The starting design is a 116-residue nanobody directed at an acylphosphatase from Comamonadaceae.

Target sequence: MADVTYRLVICGLVQGVFYRGSMVSRANALGLRGWVRNRLDGSVEAVVQGEATEVNRMVEWARRGPSNAVVTSVNIFPSEGDFVGFQLREST

Starting design: QLQLVESGGGLVQAGGSMRLSCAASGSISGDVMGWHRQAPGKQRELVAAITGDKTGYDDSVKGRFTISRDNTKNTVYLQMNSLKVEDTAVYYCARYDLTNPSRDYWGQGTQVTVSS

A model of the two together, with the target as the first chain:
């Protein structure tokens, strides 16, 4: 069965609050693949791949984030690729 | 439909304090609200945001600025202490659409000028 793949752009006060680390932990718990990184504009960018139900659970979490984050938007784009595990990537 | 009106801006001496208000024309309970600022020649930047009981701040203002909300008055505040010349900007109130930022609501802005 084909997985779904989304690219997320998460805006708000989302850097310096353990957002990326929290997403890695949750992705591992949900069996999701992809990556997450900080962007220079202050946003967090991620690619999330896996079973549709679990990907949707990640998106719902992304709108809340960890306890110290204040998310103002989660922009969702179709994406593609083959990923192994869920990796933290370098900032760009 | 929802309208946001900022007030409280003006001229203040460096080291001083100022409180901005953002009055909403309807209920803001449960909404994500924030303050942005735009200095001359610079891009608009998010300064502080509030949702429920969570608040967040840009590093440049942590410890100096406090965002708060009064749901009975449908008003969001930005208390600005220890003001610096670098804080000079037009300050905008926003109510965000978490799924589509093109649907965010913005106020008209209030000028804050910090003199040395």
């Amino acid at each position: 069965m084909a997985d779904v793949t989304y690219r997320l752009v998460i805006c708000g006060l989302v850097q310096g609050v353990f957002y990326r680390g929290s997403m890695v932990s949750r992705a591992n718990a949900l069996g999701l693949r992809g990556w997450v990184r900080n962007r220079l504009d202050g946003s967090v960018e991620a690619v999330v791949q896996g079973e549709a139900t679990e990907v949707n659970r990640m998106v719902e979490w992304a709108r809340r984030g960890p306890s110290n984050a204040v998310v103002t938007s989660v922009n969702i784009f179709p994406s593609e690729g083959d990923f192994v595990g869920f990796q933290l990537r370098e900032s760009t | 439909q929802l309208q946001l009106v900022e007030s409280g801006g003006g001229l203040v001496q460096a080291g001083g304090s100022m409180r901005l208000s953002c009055a909403a024309s309807g209920s803001i309970s449960g909404d994500v609200m924030g303050w942005h600022r735009q200095a001359p020649g610079k891009q608009r930047e998010l300064v502080a945001a509030i949702t429920g009981d969570k608040t967040g701040y840009d590093d440049s203002v942590k410890g100096r600025f406090t965002i708060s909300r009064d749901n009975t008055k449908n008003t969001v505040y930005l208390q600005m202490n220890s003001l610096k010349v670098e804080d000079t900007a037009v300050y905008y109130c926003a109510r965000y659409d978490l799924t589509n930022p093109s649907r965010d609501y913005w106020g008209q802005g209030t000028q804050v000028t910090v003199s040395s």

All structures and binding outcomes here are computed predictions, not measurements. Numbering is sequential along each chain and follows no antibody scheme.

The nanobody lies across target strands and an adjoining loop. Its framework residue L46 rests against target G12 and L13. In CDR2, A49 meets target V70, while K54 lies against target S67 and hydrogen-bonds to the backbone of target R64, P66 and A69. V32 of CDR1 joins Y96 and L98 of CDR3 around target T72. Binder L98 also forms a main-chain hydrogen bond with target V74, and binder P101 touches target N75.

Each trial edits the parent sequence, meaning the best design so far, and is compared with it.

## Trial 1: Y96N

Swapping in Y96N is predicted to leave the nanobody a much weaker binder. The CDR3 tyrosine rests against target T72, whereas the variant has no reliable placement on the target. Asparagine is probably too small and polar to replace the ring's packing surface. Y96 stays.

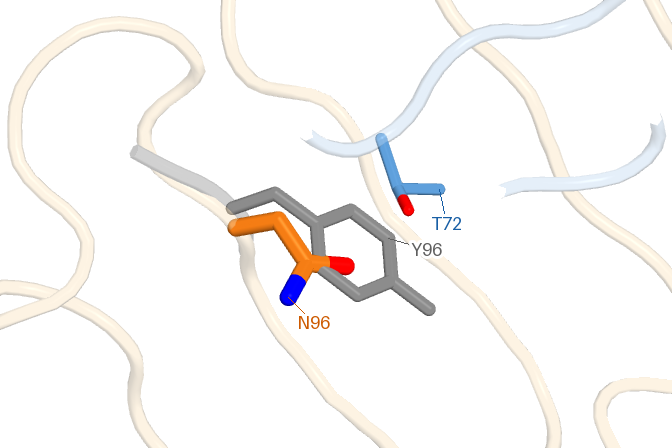
Y96N beside target T72, with the old side chain in gray, the new one in orange and the target's residues in blue. Here and below, any dashes link polar atoms that lie close in one sampled model; the text counts only contacts that most of the models share.

## Trial 2: A49N

Under the A49N variant, interaction is predicted to be strongly disfavoured. The CDR2 alanine makes a nonpolar contact with target V70, and with asparagine the binding mode becomes uncertain. A larger, polar amide may crowd this spot without finding a hydrogen-bond partner. The edit is dropped.

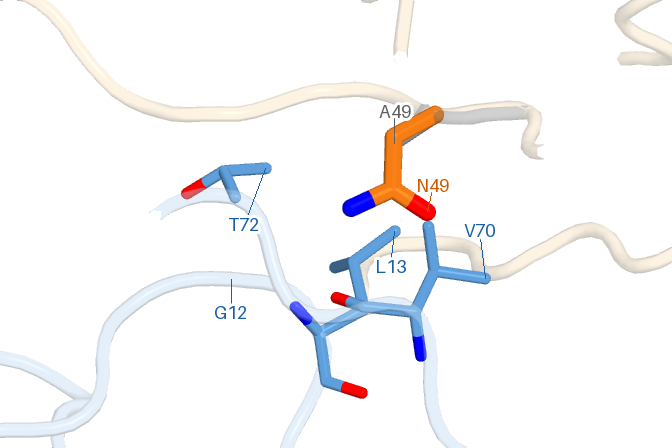
A49N laid onto the parent's pose, with target G12, L13, V70 and T72.

## Trial 3: K54R

Introduce K54R and what you get is an improvement in predicted binding. Arginine keeps lysine's hydrogen bonds to the backbone of target R64, P66 and A69, adds one to S67, and packs against both R64 and S67. Its broad guanidinium group can donate to several carbonyls at once, which plausibly suits this loop.

Its positive charge lies near that of target R64, but the neighbouring binder residue D53 gains a salt bridge to R64, perhaps offsetting the repulsion. K54R joins the parent sequence.

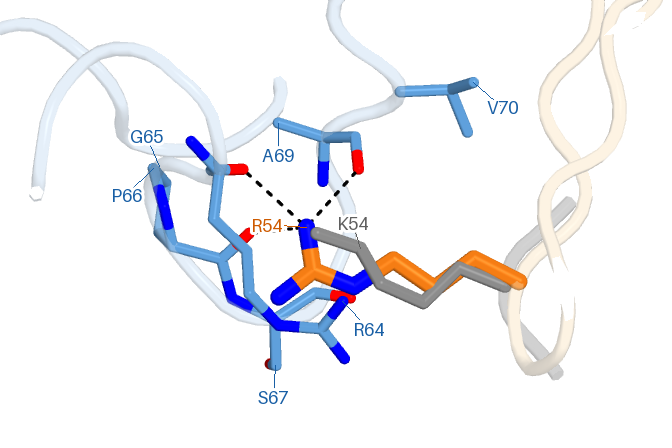
K54R with target R64, G65, P66, S67, A69 and V70.

## Trial 4: T51W

Swapping in T51W gives a far weaker binder in the prediction. This CDR2 threonine only grazes target V70, and the tryptophan variant cannot be placed with confidence. Light contact need not mean spare room, and the bulky indole probably does not fit. T51 is retained.

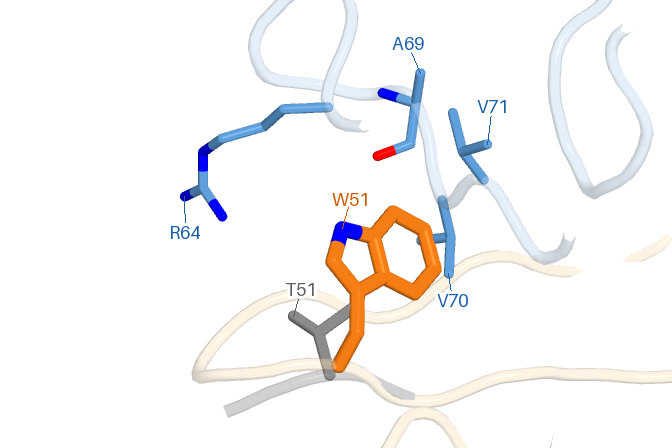
T51W laid onto the parent's pose, with target R64, A69, V70 and V71.

## Trial 5: N100P

With N100P, the modelled interaction is strongly disfavoured. The CDR3 asparagine has no consistent target contact, and proline merely brushes target R63. Nearby, however, binder L98 loses its main-chain hydrogen bond to target V74, and binder P101 leaves target N75. Proline restricts the backbone and lacks an amide hydrogen, so it may bend the loop out of position. The parent sequence is unchanged.

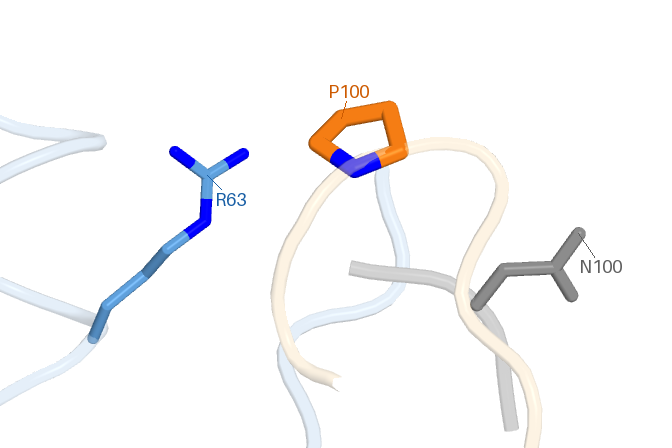
N100P near target R63, with the parent laid onto the variant's pose.

## Trial 6: Y96H and L98V

Introduce Y96H and L98V together, and predicted binding improves. Histidine preserves tyrosine's contact with target T72. Valine keeps the main-chain bond to target V74 and extends its packing from target T72 to R63, V71 and S73. Binder T99 and P101 gain contacts with target R63 and S73 respectively, and binder V32 recovers a contact with target T72 that had lapsed in the parent.

The smaller side chains may let CDR3 settle closer to the strand, although neither edit can be credited alone. Both are carried forward.

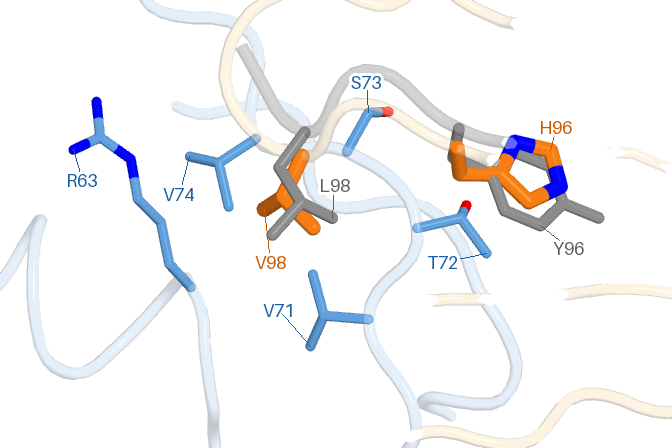
Y96H and L98V with target R63, V71, T72, S73 and V74.

## Trial 7: R54Y

Swapping in R54Y is expected to weaken binding greatly. Arginine hydrogen-bonds to the backbone of target R64, P66, S67 and A69, while tyrosine yields no dependable complex. A rigid, neutral ring with a single hydroxyl seems unable to reproduce that network. R54 stays.

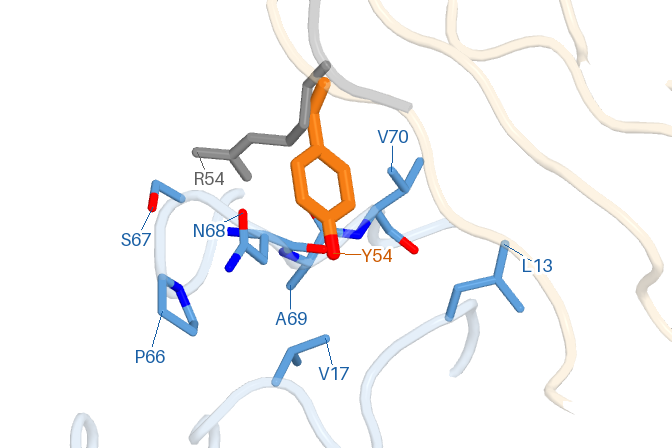
R54Y laid onto the parent's pose, with target L13, V17 and P66 through V70.

## Trial 8: G56I

Under the G56I variant, the computed interaction is heavily disfavoured. This CDR2 glycine lightly touches target L13 and V70, and isoleucine leaves the docking uncertain. Although those neighbours are hydrophobic, there may be no space for a branched side chain, or the backbone may need glycine's flexibility. G56 is kept.

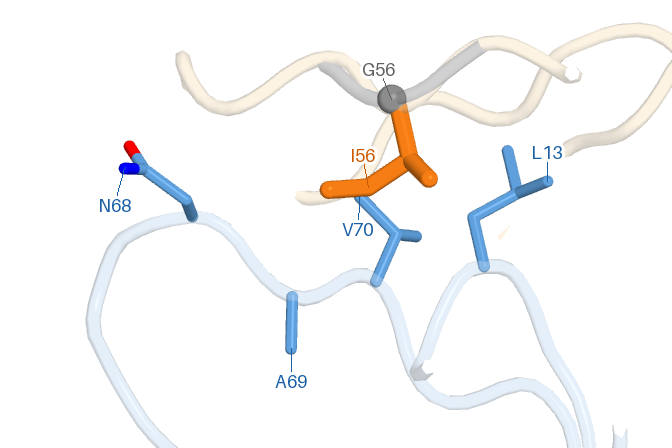
G56I laid onto the parent's pose, with target L13, N68, A69 and V70.

## Trial 9: V98K

Introduce V98K and the result is a decline in predicted binding. The main-chain bond to target V74 survives, but valine's packing against target R63, V71, T72 and S73 disappears, as does binder T99's contact with R63. A long, positive side chain may be unwelcome near that arginine. The parent sequence keeps V98.

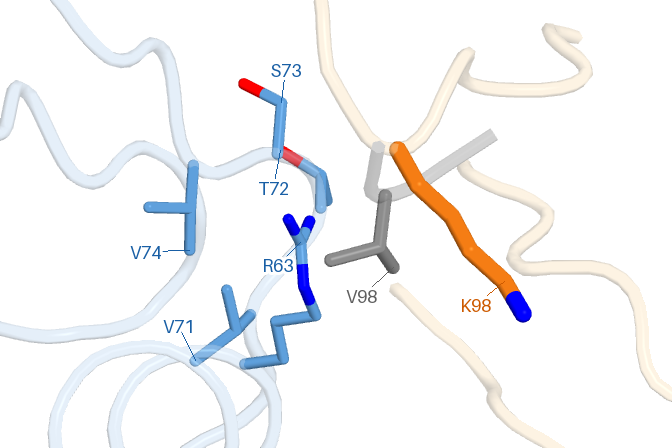
V98K with target R63, V71, T72, S73 and V74.

## Trial 10: R54I

Swapping in R54I leaves a much weaker predicted binder. Where arginine bonds to the target loop's backbone, isoleucine has no side-chain donor, and the variant finds no convincing placement. Together with the tyrosine result, this suggests that the position needs reach and hydrogen-bond donors, probably helped by positive charge. The edit is discarded.

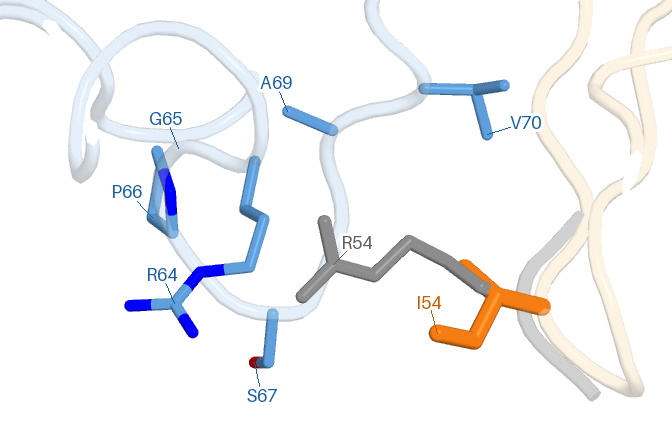
R54I laid onto the parent's pose, with target R64 through S67, A69 and V70.

## Trial 11: V98A

With V98A, the modelled interaction is essentially unaffected. Alanine keeps the main-chain bond to target V74 but gives up valine's packing. Binder T99 also loses target R63, and binder R54 loses its bond to target S67.

The contacts do not explain why this costs so little. Since alanine and lysine shed the same packing, lysine's penalty more likely comes from its charge or length. With no gain on offer, V98 remains.

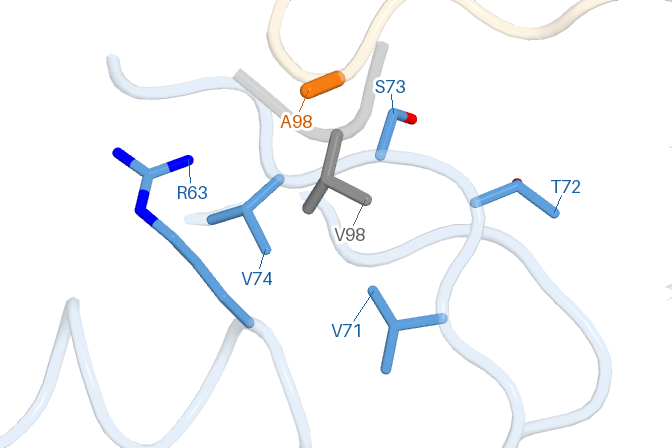
V98A with target R63, V71, T72, S73 and V74.

## Trial 12: D58V

Introduce D58V and there is no appreciable shift in predicted binding. Aspartate and valine alike only skim target L13 from this CDR2 position, which appears too peripheral for a nonpolar side chain to help. D58 stays.

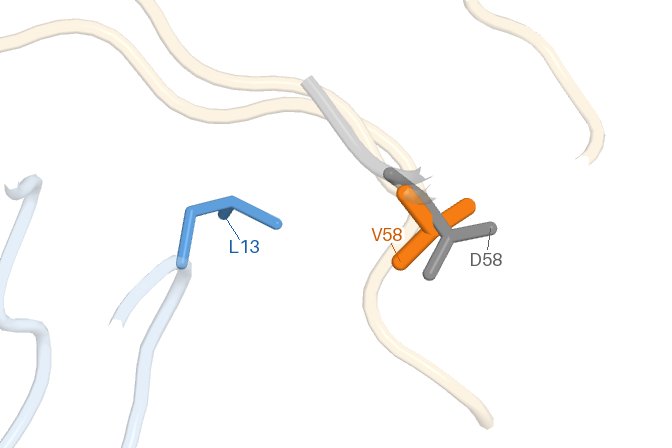
D58V beside target L13.

## Trial 13: D97R

Swapping in D97R is predicted to leave an about equally good binder. Either residue makes only glancing contact with target T72. Tolerance of a charge reversal suggests that this CDR3 side chain points away from the interface, even though both its neighbours engage the target. The edit is not carried forward.

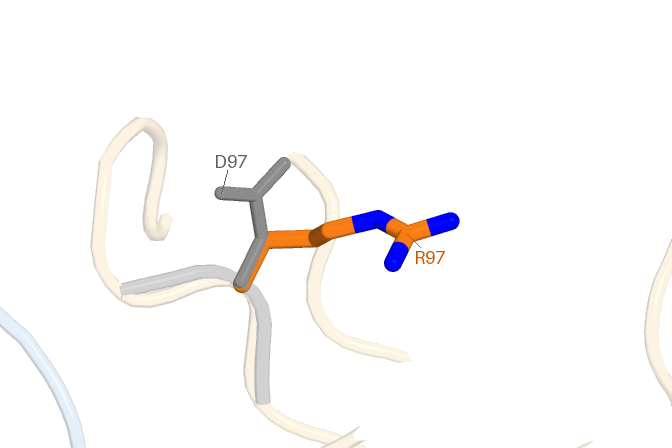
D97R, with no target residue close enough to be drawn.

## Trial 14: V32I and H96L

With V32I and H96L combined, interaction is predicted to be strongly disfavoured. Both parent residues press against target T72, and the variant has no well-defined binding mode. Isoleucine may crowd the shared site, or leucine may be a poor substitute for a flat ring, but the two effects cannot be separated. Neither edit is kept.

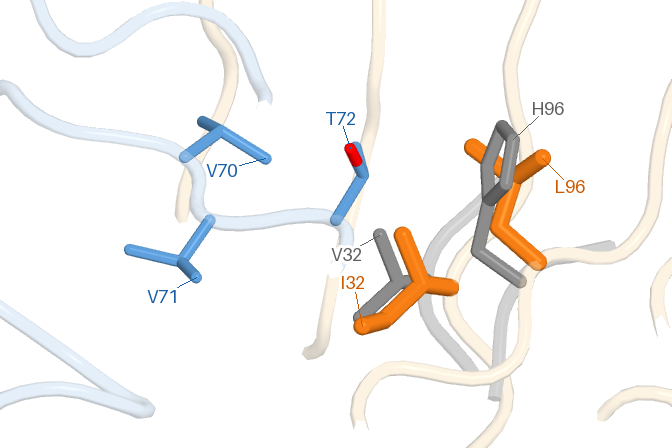
V32I and H96L laid onto the parent's pose, with target V70, V71 and T72.

## Trial 15: N100L

Introduce N100L and computed binding hardly moves. Neither asparagine nor leucine holds a lasting contact with the target. This supports the inference that proline's penalty at the same position arises from its effect on the backbone. N100 is retained.

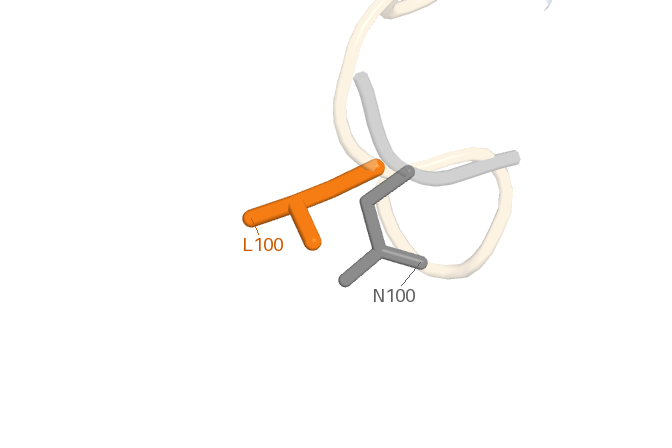
N100L, with no target residue near enough to appear.

## Trial 16: G52D

Swapping in G52D is predicted to make the nanobody a stronger binder. Neither residue makes steady contact with the target, so direct contacts do not explain the gain. Aspartate might favour a CDR2 shape that presents binder D53 and R54 well, but this is conjecture. G52D joins the parent sequence.

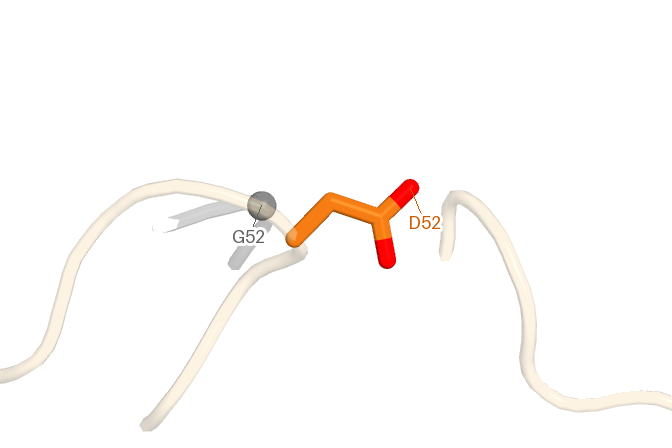
G52D, with no target residue close enough to be shown.

## What the target wants from a binder

The best design of the series carries G52D, K54R, Y96H and L98V. It is predicted to bind far better than the starting design, and its interface is modelled with confidence.

Final design: QLQLVESGGGLVQAGGSMRLSCAASGSISGDVMGWHRQAPGKQRELVAAITDDRTGYDDSVKGRFTISRDNTKNTVYLQMNSLKVEDTAVYYCARHDVTNPSRDYWGQGTQVTVSS

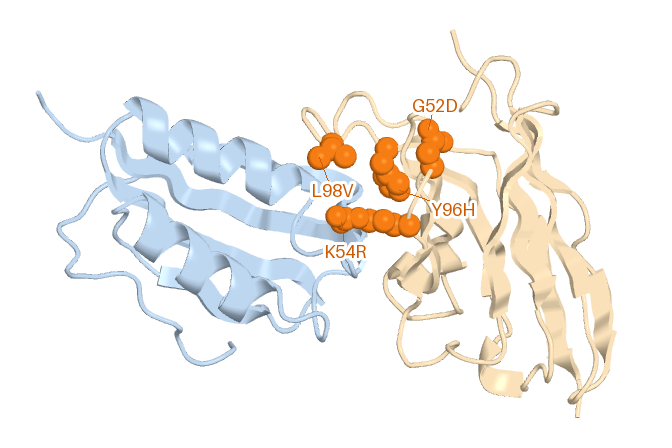
The final complex, with the target in pale blue, the binder in pale orange and the side chains that differ from the start as orange spheres.

The predictions favour two anchors. One is arginine at binder position 54, which in the final design hydrogen-bonds to the backbone of target R64, G65, P66, S67 and A69, while binder D53 pairs with target R64. Aspartate is preferred to glycine at nearby binder position 52. The other is CDR3 lying along the target strand, with a main-chain bond from position 98 to target V74, a small nonpolar residue such as valine or alanine at 98, and supporting contacts from T99 and P101.

Between these anchors, the favoured designs keep binder L46 against target G12 and L13, a small A49 against target V70, and V32 with a ring at 96 against target T72. Binder positions 58, 97 and 100 accept valine, arginine and leucine respectively, without predicted benefit. The predictions argue against added bulk at binder positions 49, 51 and 56, tyrosine or isoleucine at 54, asparagine at 96, V32I paired with H96L, lysine at 98 and proline at 100.